# Editing a nanobody against ferrous iron transport protein A

The target was ferrous iron transport protein A, a small component of a bacterial iron uptake system.

Target sequence: MENLRPLCLIPMGKTGSIKKITGKDIIKRRLMDLGFVEGTAVKAVRKSPTGDPTAYLVKGVLIALRKEEASMVLCVEGGVSNERGFPRGD

Starting nanobody: QVQLVESGGGLVQVGGSLRLSCVVSGSSFGFLFMGWYRQAPGKRREMVADISVTLGTKYAGSVKGRFTISRDNAKKTSYLQMNNVKPEDTGVYYCRLEGTEIYWGQGTQVTVSS

Predicted structure:
Amino acid sequence: MENLRPLCLIPMGKTGSIKKITGKDIIKRRLMDLGFVEGTAVKAVRKSPTGDPTAYLVKGVLIALRKEEASMVLCVEGGVSNERGFPRGD
Amino acid sequence: QVQLVESGGGLVQVGGSLRLSCVVSGSSFGFLFMGWYRQAPGKRREMVADISVTLGTKYAGSVKGRFTISRDNAKKTSYLQMNNVKPEDTGVYYCRLEGTEIYWGQGTQVTVSS
């Protein structure tokens, strides 16, 4: 699956599998320290009432990212998964 | 349940400095946006500053260069350093935690006197 999408474009309620993080090294490092690393599942849970930031569930922790931060996280959307060999449609 | 407790408010002279703190307690749901809003008498509550989990900050134009928001994730605490305060900074300052819901503290009064 080579269809990469920014995390900010993963629909609410859907999951993405992180493939890489772009952007400035210091922001990238901070995201990685929070658990945003390759192979990790991230669920888009809910947007703020004001529309930004968005809450994401990663490794059991709810983390809010602004759109610009989430756009640095490139994912394969898990909701269309057909490659992992488990009985889910994520 | 989540509780936000502000402290550090009080009387400060024009041109002076004051540091506000907000401690978050309650159930663990990670690090969210932490922010400060204020409300002057007869006015709507307005954004002052916020800070993301990656430490990105945003400020209202009226406080840029004078106020600094920071956070200590280990202590679940947000700080608002208020420097060179002006009479228009007078008001009740509220801590805000934002994620799937918005949580507010009780507010702390800041009064700038000449």
């Amino acid at each position: 699956m080579e269809n990469l999408r920014p995390l900010c474009l993963i629909p609410m309620g859907k999951t993405g599998s992180i493939k890489k993080i772009t952007g400035k090294d210091i922001i990238k490092r901070r995201l990685m320290d929070l658990g945003f690393v390759e192979g990790t599942a991230v669920k888009a849970v809910r947007k703020s009432p004001t529309g930004d930031p968005t809450a994401y569930l990663v490794k059991g922790v709810l983390i809010a990212l602004r759109k610009e931060e989430a756009s640095m996280v490139l994912c394969v959307e898990g909701g269309v998964s057909n490659e992992r060999g488990f009985p889910r449609g994520d | 349940q989540v509780q936000l407790v502000e402290s550090g408010g009080g009387l400060v002279q024009v041109g002076g400095s004051l540091r506000l703190s907000c401690v978050v307690s309650g159930s663990s749901f990670g690090f969210l946006f932490m922010g400060w809003y204020r409300q002057a008498p007869g006015k709507r509550r307005e954004m002052v500053a916020d800070i993301s989990v990656t430490l990105g900050t945003k400020y209202a134009g009226s406080v840029k260069g004078r106020f600094t928001i920071s956070r200590d994730n280990a202590k679940k605490t947000s700080y608002l350093q208020m420097n060179n305060v002006k009479p228009e900074d007078t008001g009740v300052y509220y801590c805000r935690l934002e994620g799937t819901e918005i949580y507010w503290g009780q507010g702390t009064q800041v009064t700038v006197s000449s």

The target's site comprised a helical face (I27, R30, L31, L34), neighbouring strands (V45 to K47, A55, V61 to L65), a loop running from S48 to P53, and the charged pair R66 and E69. Both chains are numbered sequentially, without an antibody numbering scheme.

All structures and binding effects here were computed, not measured, and may be mistaken. Each design was made by editing the best binder so far, the template, and was compared with it. Edited residues always belong to the binder.

## F29→Y and T54→R

The first design put tyrosine at F29 in CDR1 and arginine at T54 in CDR2. The starting nanobody had no reliable placement on the target, so neither old residue had known partners. Here the edits lowered predicted binding, and they were dropped. The variant could not be placed reliably either, leaving no contacts to explain the loss.

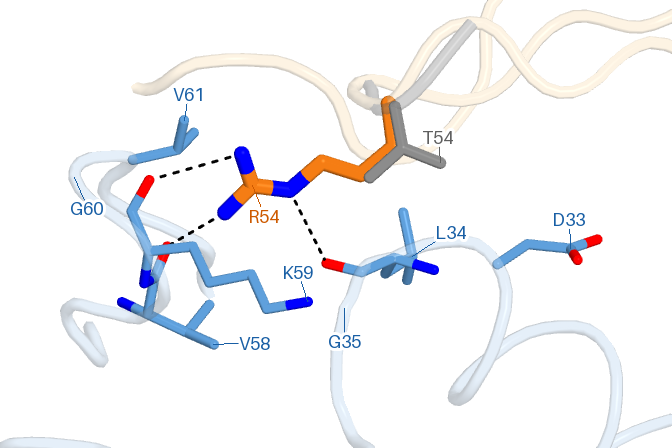
T54→R near target D33, L34, K59 and V61, with the old binder laid onto the new pose; the old side chain is gray, the new one orange and the target's residues blue. Here and below, any dashes link polar atoms that lie close in one sampled model; the text goes by what most predictions agree on, which may be fewer bonds.

## T54→A and G99→F

This design shortened T54 to alanine and gave G99 in CDR3 a phenyl ring, again with no starting contacts to go by. It came out as likely on par with the template in predicted binding, and was not kept. A54 grazed target I27, R30, L31, L65 and E69, while F99 lay against target A55, L62, I63 and A64. Both had found largely nonpolar surfaces, though to no net benefit.

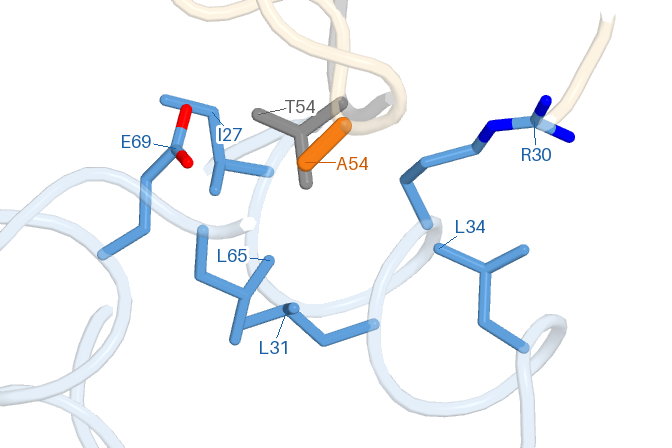
T54→A beside target I27, R30, L31, L65 and E69.

## F29→L and V53→G

Next, F29 in CDR1 became leucine and V53 in CDR2 lost its side chain; neither had defined partners. With these edits, binding was expected to stay level, so the template remained. L29 made no lasting target contact. G53 formed a main-chain hydrogen bond with the backbone of target A64, an interaction that needs no side chain.

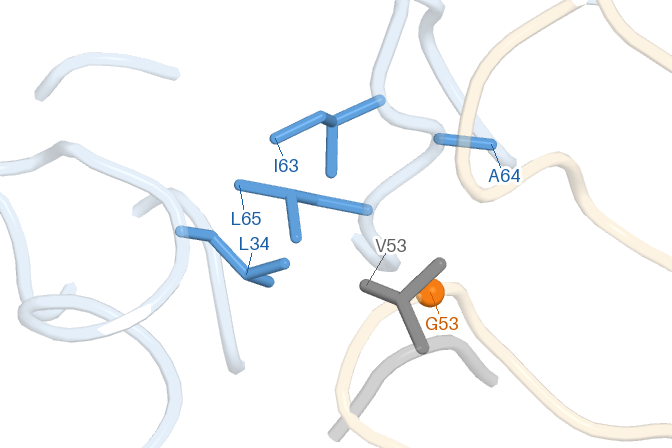
V53→G beside target L34, I63, A64 and L65.

## I51→Y and V53→R

Two aliphatic CDR2 residues of the still unplaced template gave way to larger, more polar ones. With I51→Y and V53→R in place, the binder was predicted to bind worse, and both were discarded. No dependable pose emerged, so the cause remained unclear.

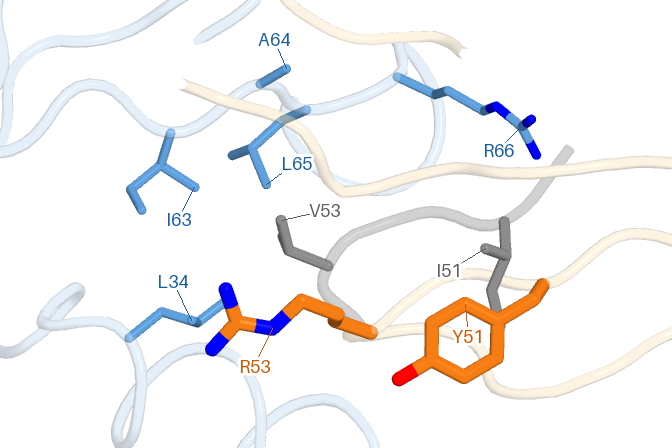
V53→R and I51→Y near target L34, I63, A64, L65 and R66.

## G30→L and T57→W

This design added hydrophobic bulk at G30 in CDR1 and T57 in CDR2, whose contacts were likewise unknown. Built from the template, it was the weaker predicted binder and was set aside. Its position on the target stayed uncertain, so neither edit could be singled out.

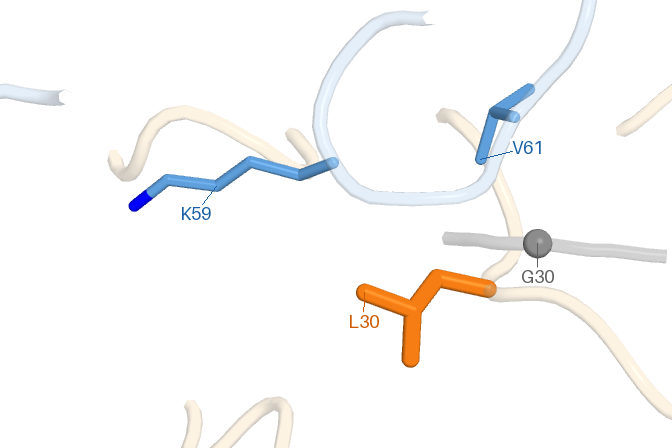
G30→L near target K59 and V61, with the old binder laid onto the new pose.

## F31→Y and K58→R

These were conservative edits at positions with no established partners: a hydroxyl added to F31 in CDR1, and arginine for K58 in CDR2. With them installed, the model predicted a superior binder, which became the template.

The complex now had a defined pose. Y31 rested on target L34, V61 and I63, and its backbone hydrogen-bonded to the backbone of target L62 and A64, much as neighbouring β-strands pair. R58 lay against target R66 despite their shared charge, as flat guanidinium groups sometimes do. Either edit, or both, may have settled the pose.

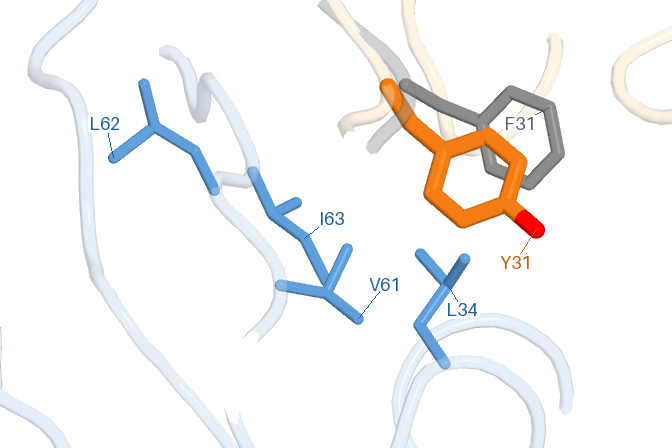
F31→Y beside target L34, V61, L62 and I63.

## T54→L and L55→G

In the new template, T54 in CDR2 touched target R30, L31 and E69, with a hydrogen bond to E69 and a backbone hydrogen bond to R30. L55 leaned on target R30. Here the switch to leucine and glycine kept predicted binding steady, and it was not adopted.

L54 reached target L65 and kept the R30 bond but lost the one to E69, while G55 only brushed R30. Binder F33 also picked up target A64 and L65. The gains and losses may simply have cancelled.

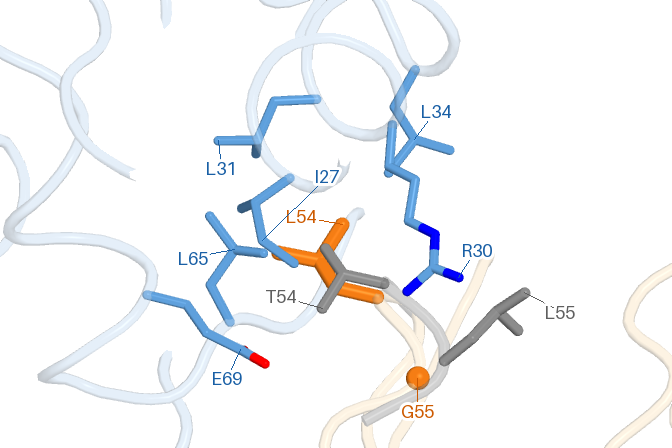
T54→L and L55→G beside target I27, R30, L31, L65 and E69.

## F33→I and T100→I

F33 in CDR1 lay against target P53 and R66, and T100 in CDR3 against target R46. Both became isoleucine. The computed outcome was a binder likely to be much tighter, and it took over as the template.

I33 kept target P53 and let go of R66. I100 touched target A55 as well as R46, and binder V53 gained target I63. Isoleucine probably suited the nonpolar strand surface better than threonine, and a smaller residue at 33 may have eased the fit, but the edits were never separated.

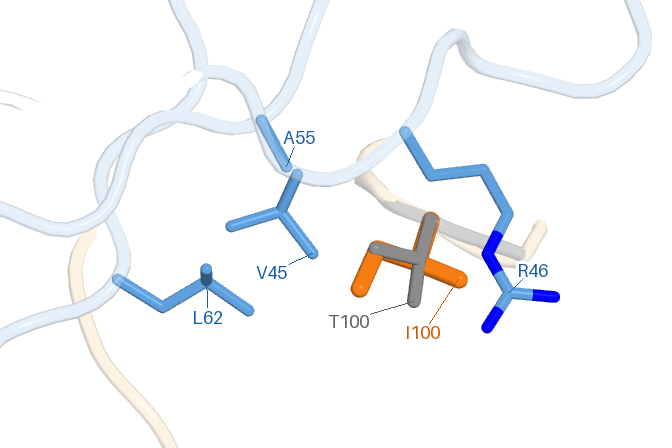
T100→I beside target V45, R46, A55 and L62.

## T54→L and L55→G with I33 and I100

The earlier CDR2 pair was now made on this template, where T54 touched target I27, R30, L31 and E69 and hydrogen-bonded to E69, and L55 had no persistent partner. In this setting, binding was expected to increase, and the design became the template.

L54 added target L65 and a backbone hydrogen bond to R30, giving up the bond to E69; G55 skimmed R30. Binder S52 and V53 lost their packing on target R66 and I63, respectively. Leucine plausibly filled the hydrophobic patch better, and removing L55 now sacrificed no steady contact, which may explain why the same pair fared differently.

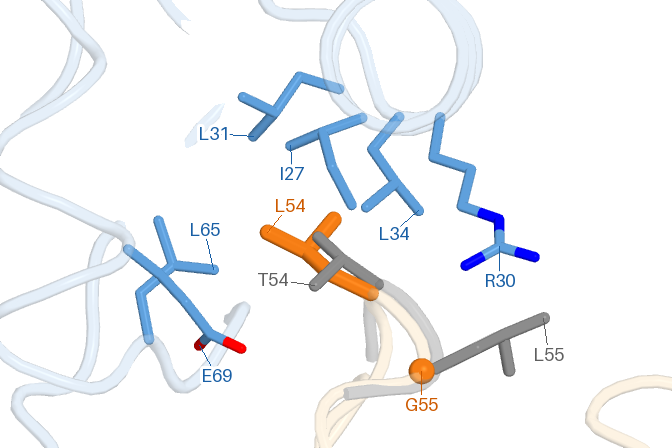
T54→L and L55→G among target I27, R30, L31, L34 and L65.

## L32→F and I33→Y

In CDR1, L32 only grazed target A64, and I33 sat on target P53. With aromatic rings at both positions, the binder was predicted to bind far worse, and the template stood.

F32 met target L62. Y33 spread over target P53, A64, L65 and R66, hydrogen-bonding to E69 and the R66 backbone. However, binder G56 lost its backbone bond to target R66. The rings may have crowded CDR2 out of position, costing more than their contacts returned.

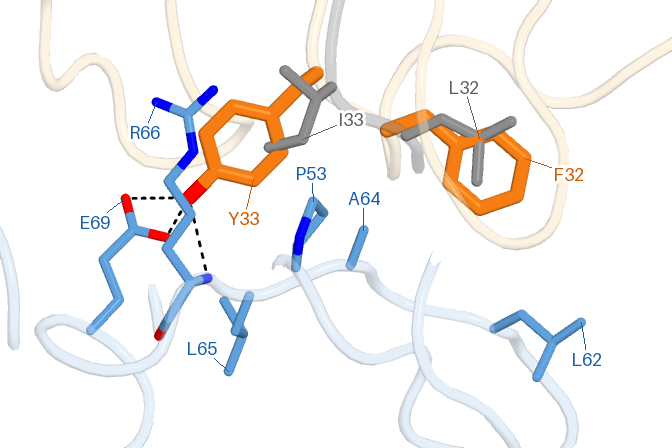
I33→Y and L32→F beside target P53, L62, A64, R66 and E69.

## S52→R and L54→I

In CDR2, S52 hydrogen-bonded to target E69, while L54 covered target I27, R30, L31, L65 and E69. The variant carrying arginine and isoleucine there was by far the weaker predicted binder, and was rejected.

R52 formed a salt bridge with target E69 but came close to the positive R66. I54 no longer reached target L65, and binder G56 and R58 lost their contacts with R66. A long, charged side chain probably fitted poorly between the target's opposite charges.

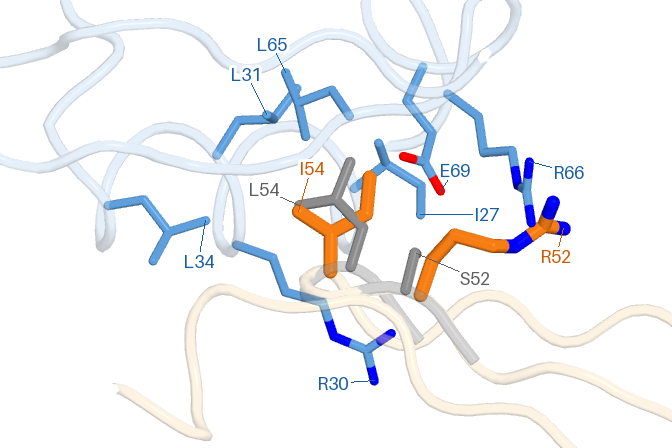
L54→I and S52→R beside target I27, L31, L65, R66 and E69.

## G26→L and G56→K

G26 in CDR1 had no regular partner, and G56 in CDR2 made a backbone hydrogen bond to target R66. With leucine and lysine installed, the model predicted an equivalent binder, so the template was retained.

L26 stayed off the target and K56 preserved the backbone bond, suggesting that glycine was not essential there. Binder I33 and S52 gained packing on target R66, while binder Y31 lost its bond to target L62.

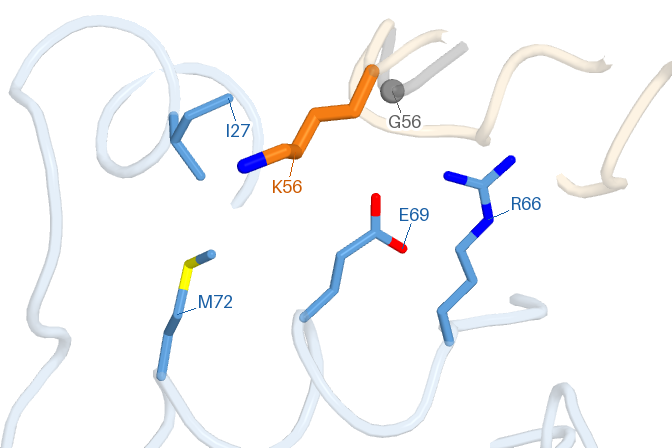
G56→K near target I27, R66, E69 and M72.

## G26→R and S52→E

This design put arginine at the non-contacting G26 and glutamate at S52, the hydrogen-bond partner of target E69. Here the edits sharply lowered predicted binding and were not carried forward.

R26 found no steady partner, which made position 52 the likelier cause. E52 bridged to target R66 but sat near the negative E69, mirroring the difficulty with arginine. Binder G56 again lost its bond to R66, and binder V53 came off target L34.

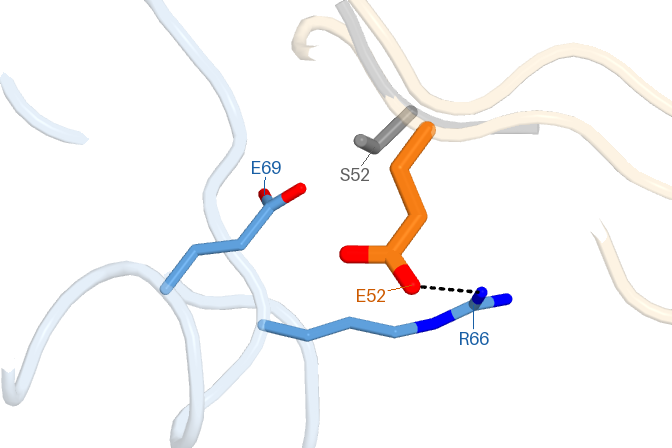
S52→E beside target R66 and E69.

## D50→Y and G56→S

Both CDR2 residues held target R66, D50 through a salt bridge and G56 through its backbone. They became tyrosine and serine. The prediction was a much looser binder, and the template stayed.

Y50 touched and hydrogen-bonded to target R66 but could not neutralize it. S56 lost the backbone bond and merely grazed target E69. Removing the countercharge was probably costly, especially with binder R58 also near R66, though serine may have contributed.

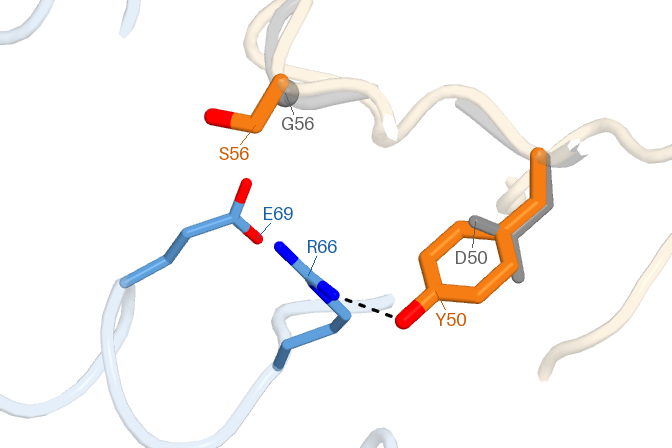
D50→Y and G56→S beside target R66 and E69.

## F29→D and L54→R

Charges replaced F29 in CDR1, which had no stable target contact, and L54 in CDR2, which filled the patch around target I27, L31 and L65. Binding was expected to fall steeply, and the design was discarded.

The variant had no trustworthy pose. Arginine would suit a greasy patch beside target R30 poorly, consistent with the earlier T54→R design. Both designs also changed F29, however, so the blame could not be assigned firmly.

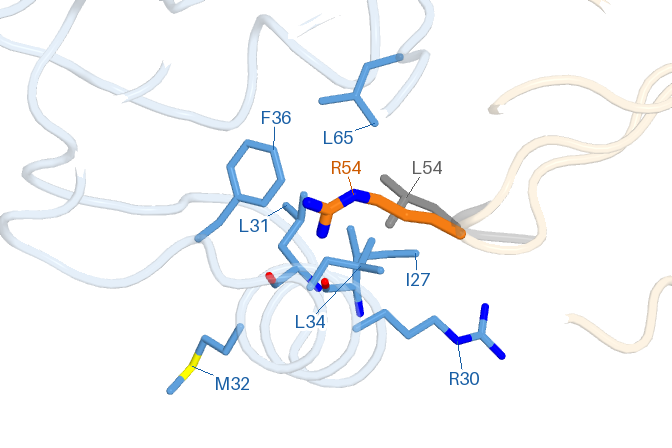
L54→R near target I27, R30, L31, L34 and L65, with the variant laid onto the template's pose.

## G56→S and I102→D

G56 in CDR2 supplied its backbone bond to target R66, and I102 in CDR3 rested on target P49. With serine and aspartate in their place, the binder was predicted to bind much worse and was not kept.

S56 retained the bond this time. D102 left the target, and binder I100 lost target R46. A carboxylate is a poor partner for a proline ring, so a loosened CDR3 was a plausible cause.

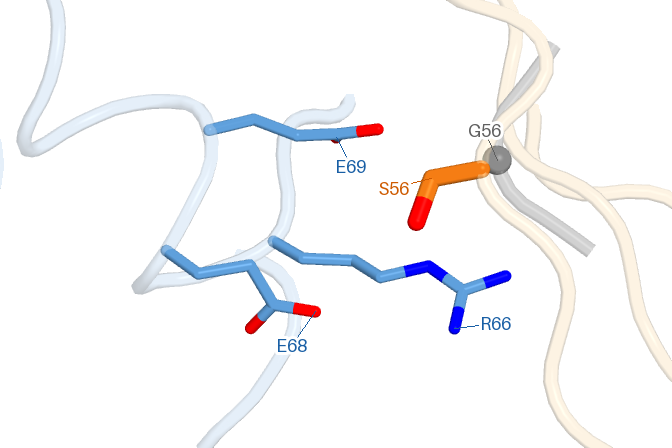
G56→S near target R66, E68 and E69.

## S52→N and V53→D

In CDR2, S52 bonded to target E69 and V53 lay against target L34. The asparagine and aspartate variant was much the weaker binder in the prediction, leaving the template unchanged.

It could not be placed with confidence, so any explanation was tentative. Aspartate would have brought a charge against the target's leucine, and asparagine may have been too large for the serine's niche.

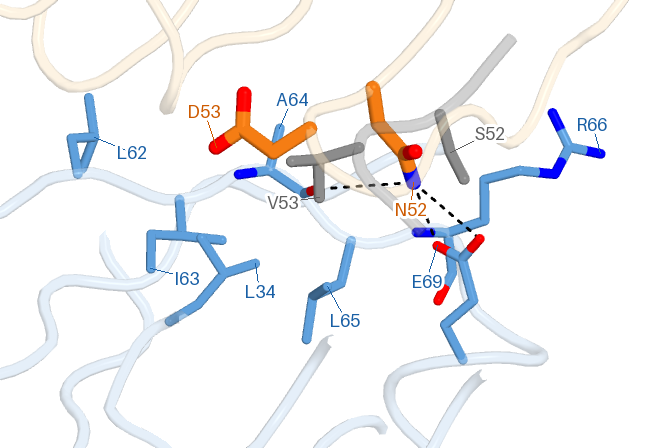
V53→D and S52→N near target L34, I63, L65, R66 and E69.

## Y31→E and S52→D

Y31 in CDR1 covered target L34 and V61 and paired with the backbone of L62 and A64, while S52 in CDR2 bonded to target E69. With acids installed at both, the model predicted a far inferior binder, which was dropped.

E31 touched target L34 and I63 but lost V61 and the L62 bond. D52 bridged to target R66 while crowding the like-charged E69. Binder L54 also lost target L65, and binder G56 its bond to R66. Probably neither charge suited its surroundings.

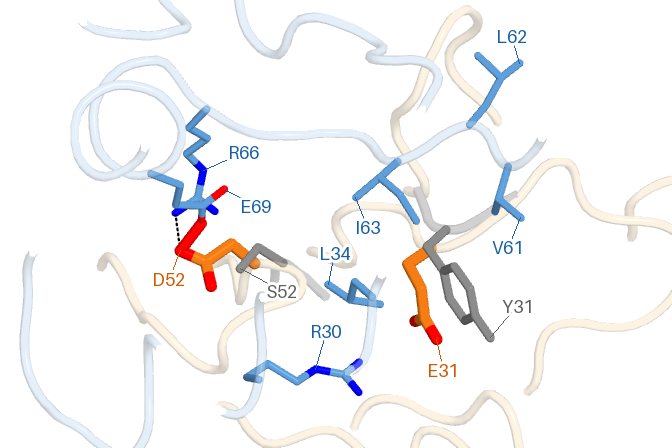
Y31→E and S52→D beside target L34, V61, I63, R66 and E69.

## L54→I and G56→S

This design swapped L54, on the patch that included target L65, for its isomer, and put serine at G56, the backbone partner of target R66. Here the edits lowered predicted binding, and the template held.

S56 kept its backbone bond and added a hydrogen bond to target E69, and binder S52 and V53 gained target R66 and I63. But I54 again fell short of target L65. Branching closer to the backbone may have spoiled the fit, although serine at 56 also appeared only in designs predicted to be weaker.

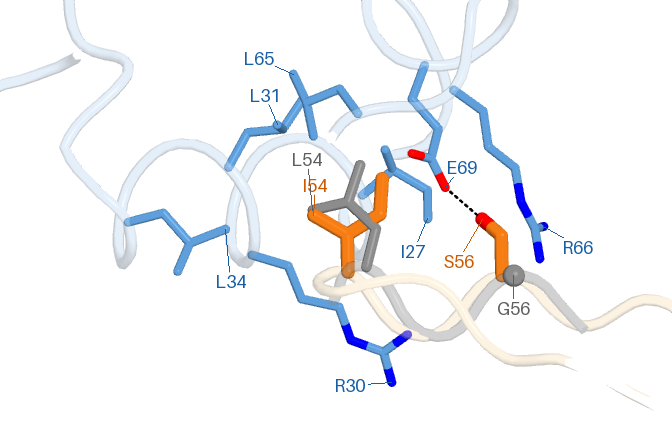
L54→I and G56→S beside target I27, L31, L65, R66 and E69.

## What the target wants from a binder

The best design overall carried F31→Y, F33→I, T54→L, L55→G, K58→R and T100→I. It had a confidently modelled interface and was predicted to bind far better than the starting nanobody.

Final sequence: QVQLVESGGGLVQVGGSLRLSCVVSGSSFGYLIMGWYRQAPGKRREMVADISVLGGTRYAGSVKGRFTISRDNAKKTSYLQMNNVKPEDTGVYYCRLEGIEIYWGQGTQVTVSS

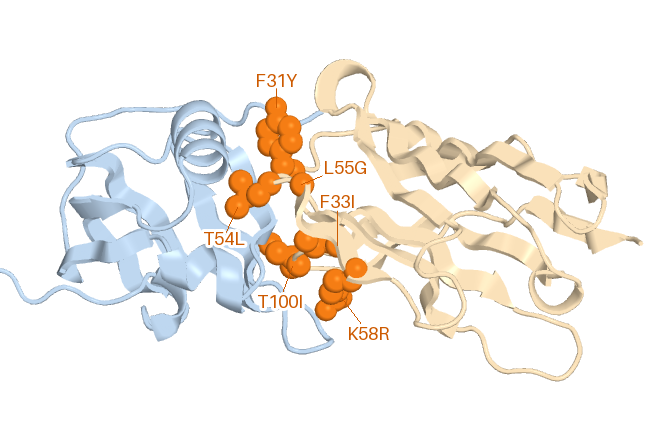
The whole final complex, with the target pale blue, the binder pale orange and the side chains that differ from the start as orange spheres.

Because edits came in pairs, preferences at single positions remain inferences. In CDR1, the predictions favored tyrosine at 31, covering target L34 and V61 while its backbone paired with target L62 and A64, and a compact isoleucine at 33 on target P53. In CDR2 they favored valine at 53 on target L34, and leucine at 54, reaching across target I27 and L31 to L65, followed by glycine. In CDR3 they favored isoleucine at 100 on target R46, A55 and L62, and at 102 on target P49. Binder E98, never edited, hydrogen-bonded to target S48 and T50.

Around the target's R66 and E69, the predictions favored a precise polar arrangement: binder D50 as the countercharge to R66, R58 alongside, the backbone at 56 bonded to R66, and a small, neutral S52 bonded to E69.

They disfavored larger or charged residues at binder position 52, charges at 31, 53, 54 and 102, paired aromatic rings at 32 and 33, and probably isoleucine at 54 and serine at 56. A new salt bridge or extra packing did not improve predicted binding when it came at the expense of this arrangement.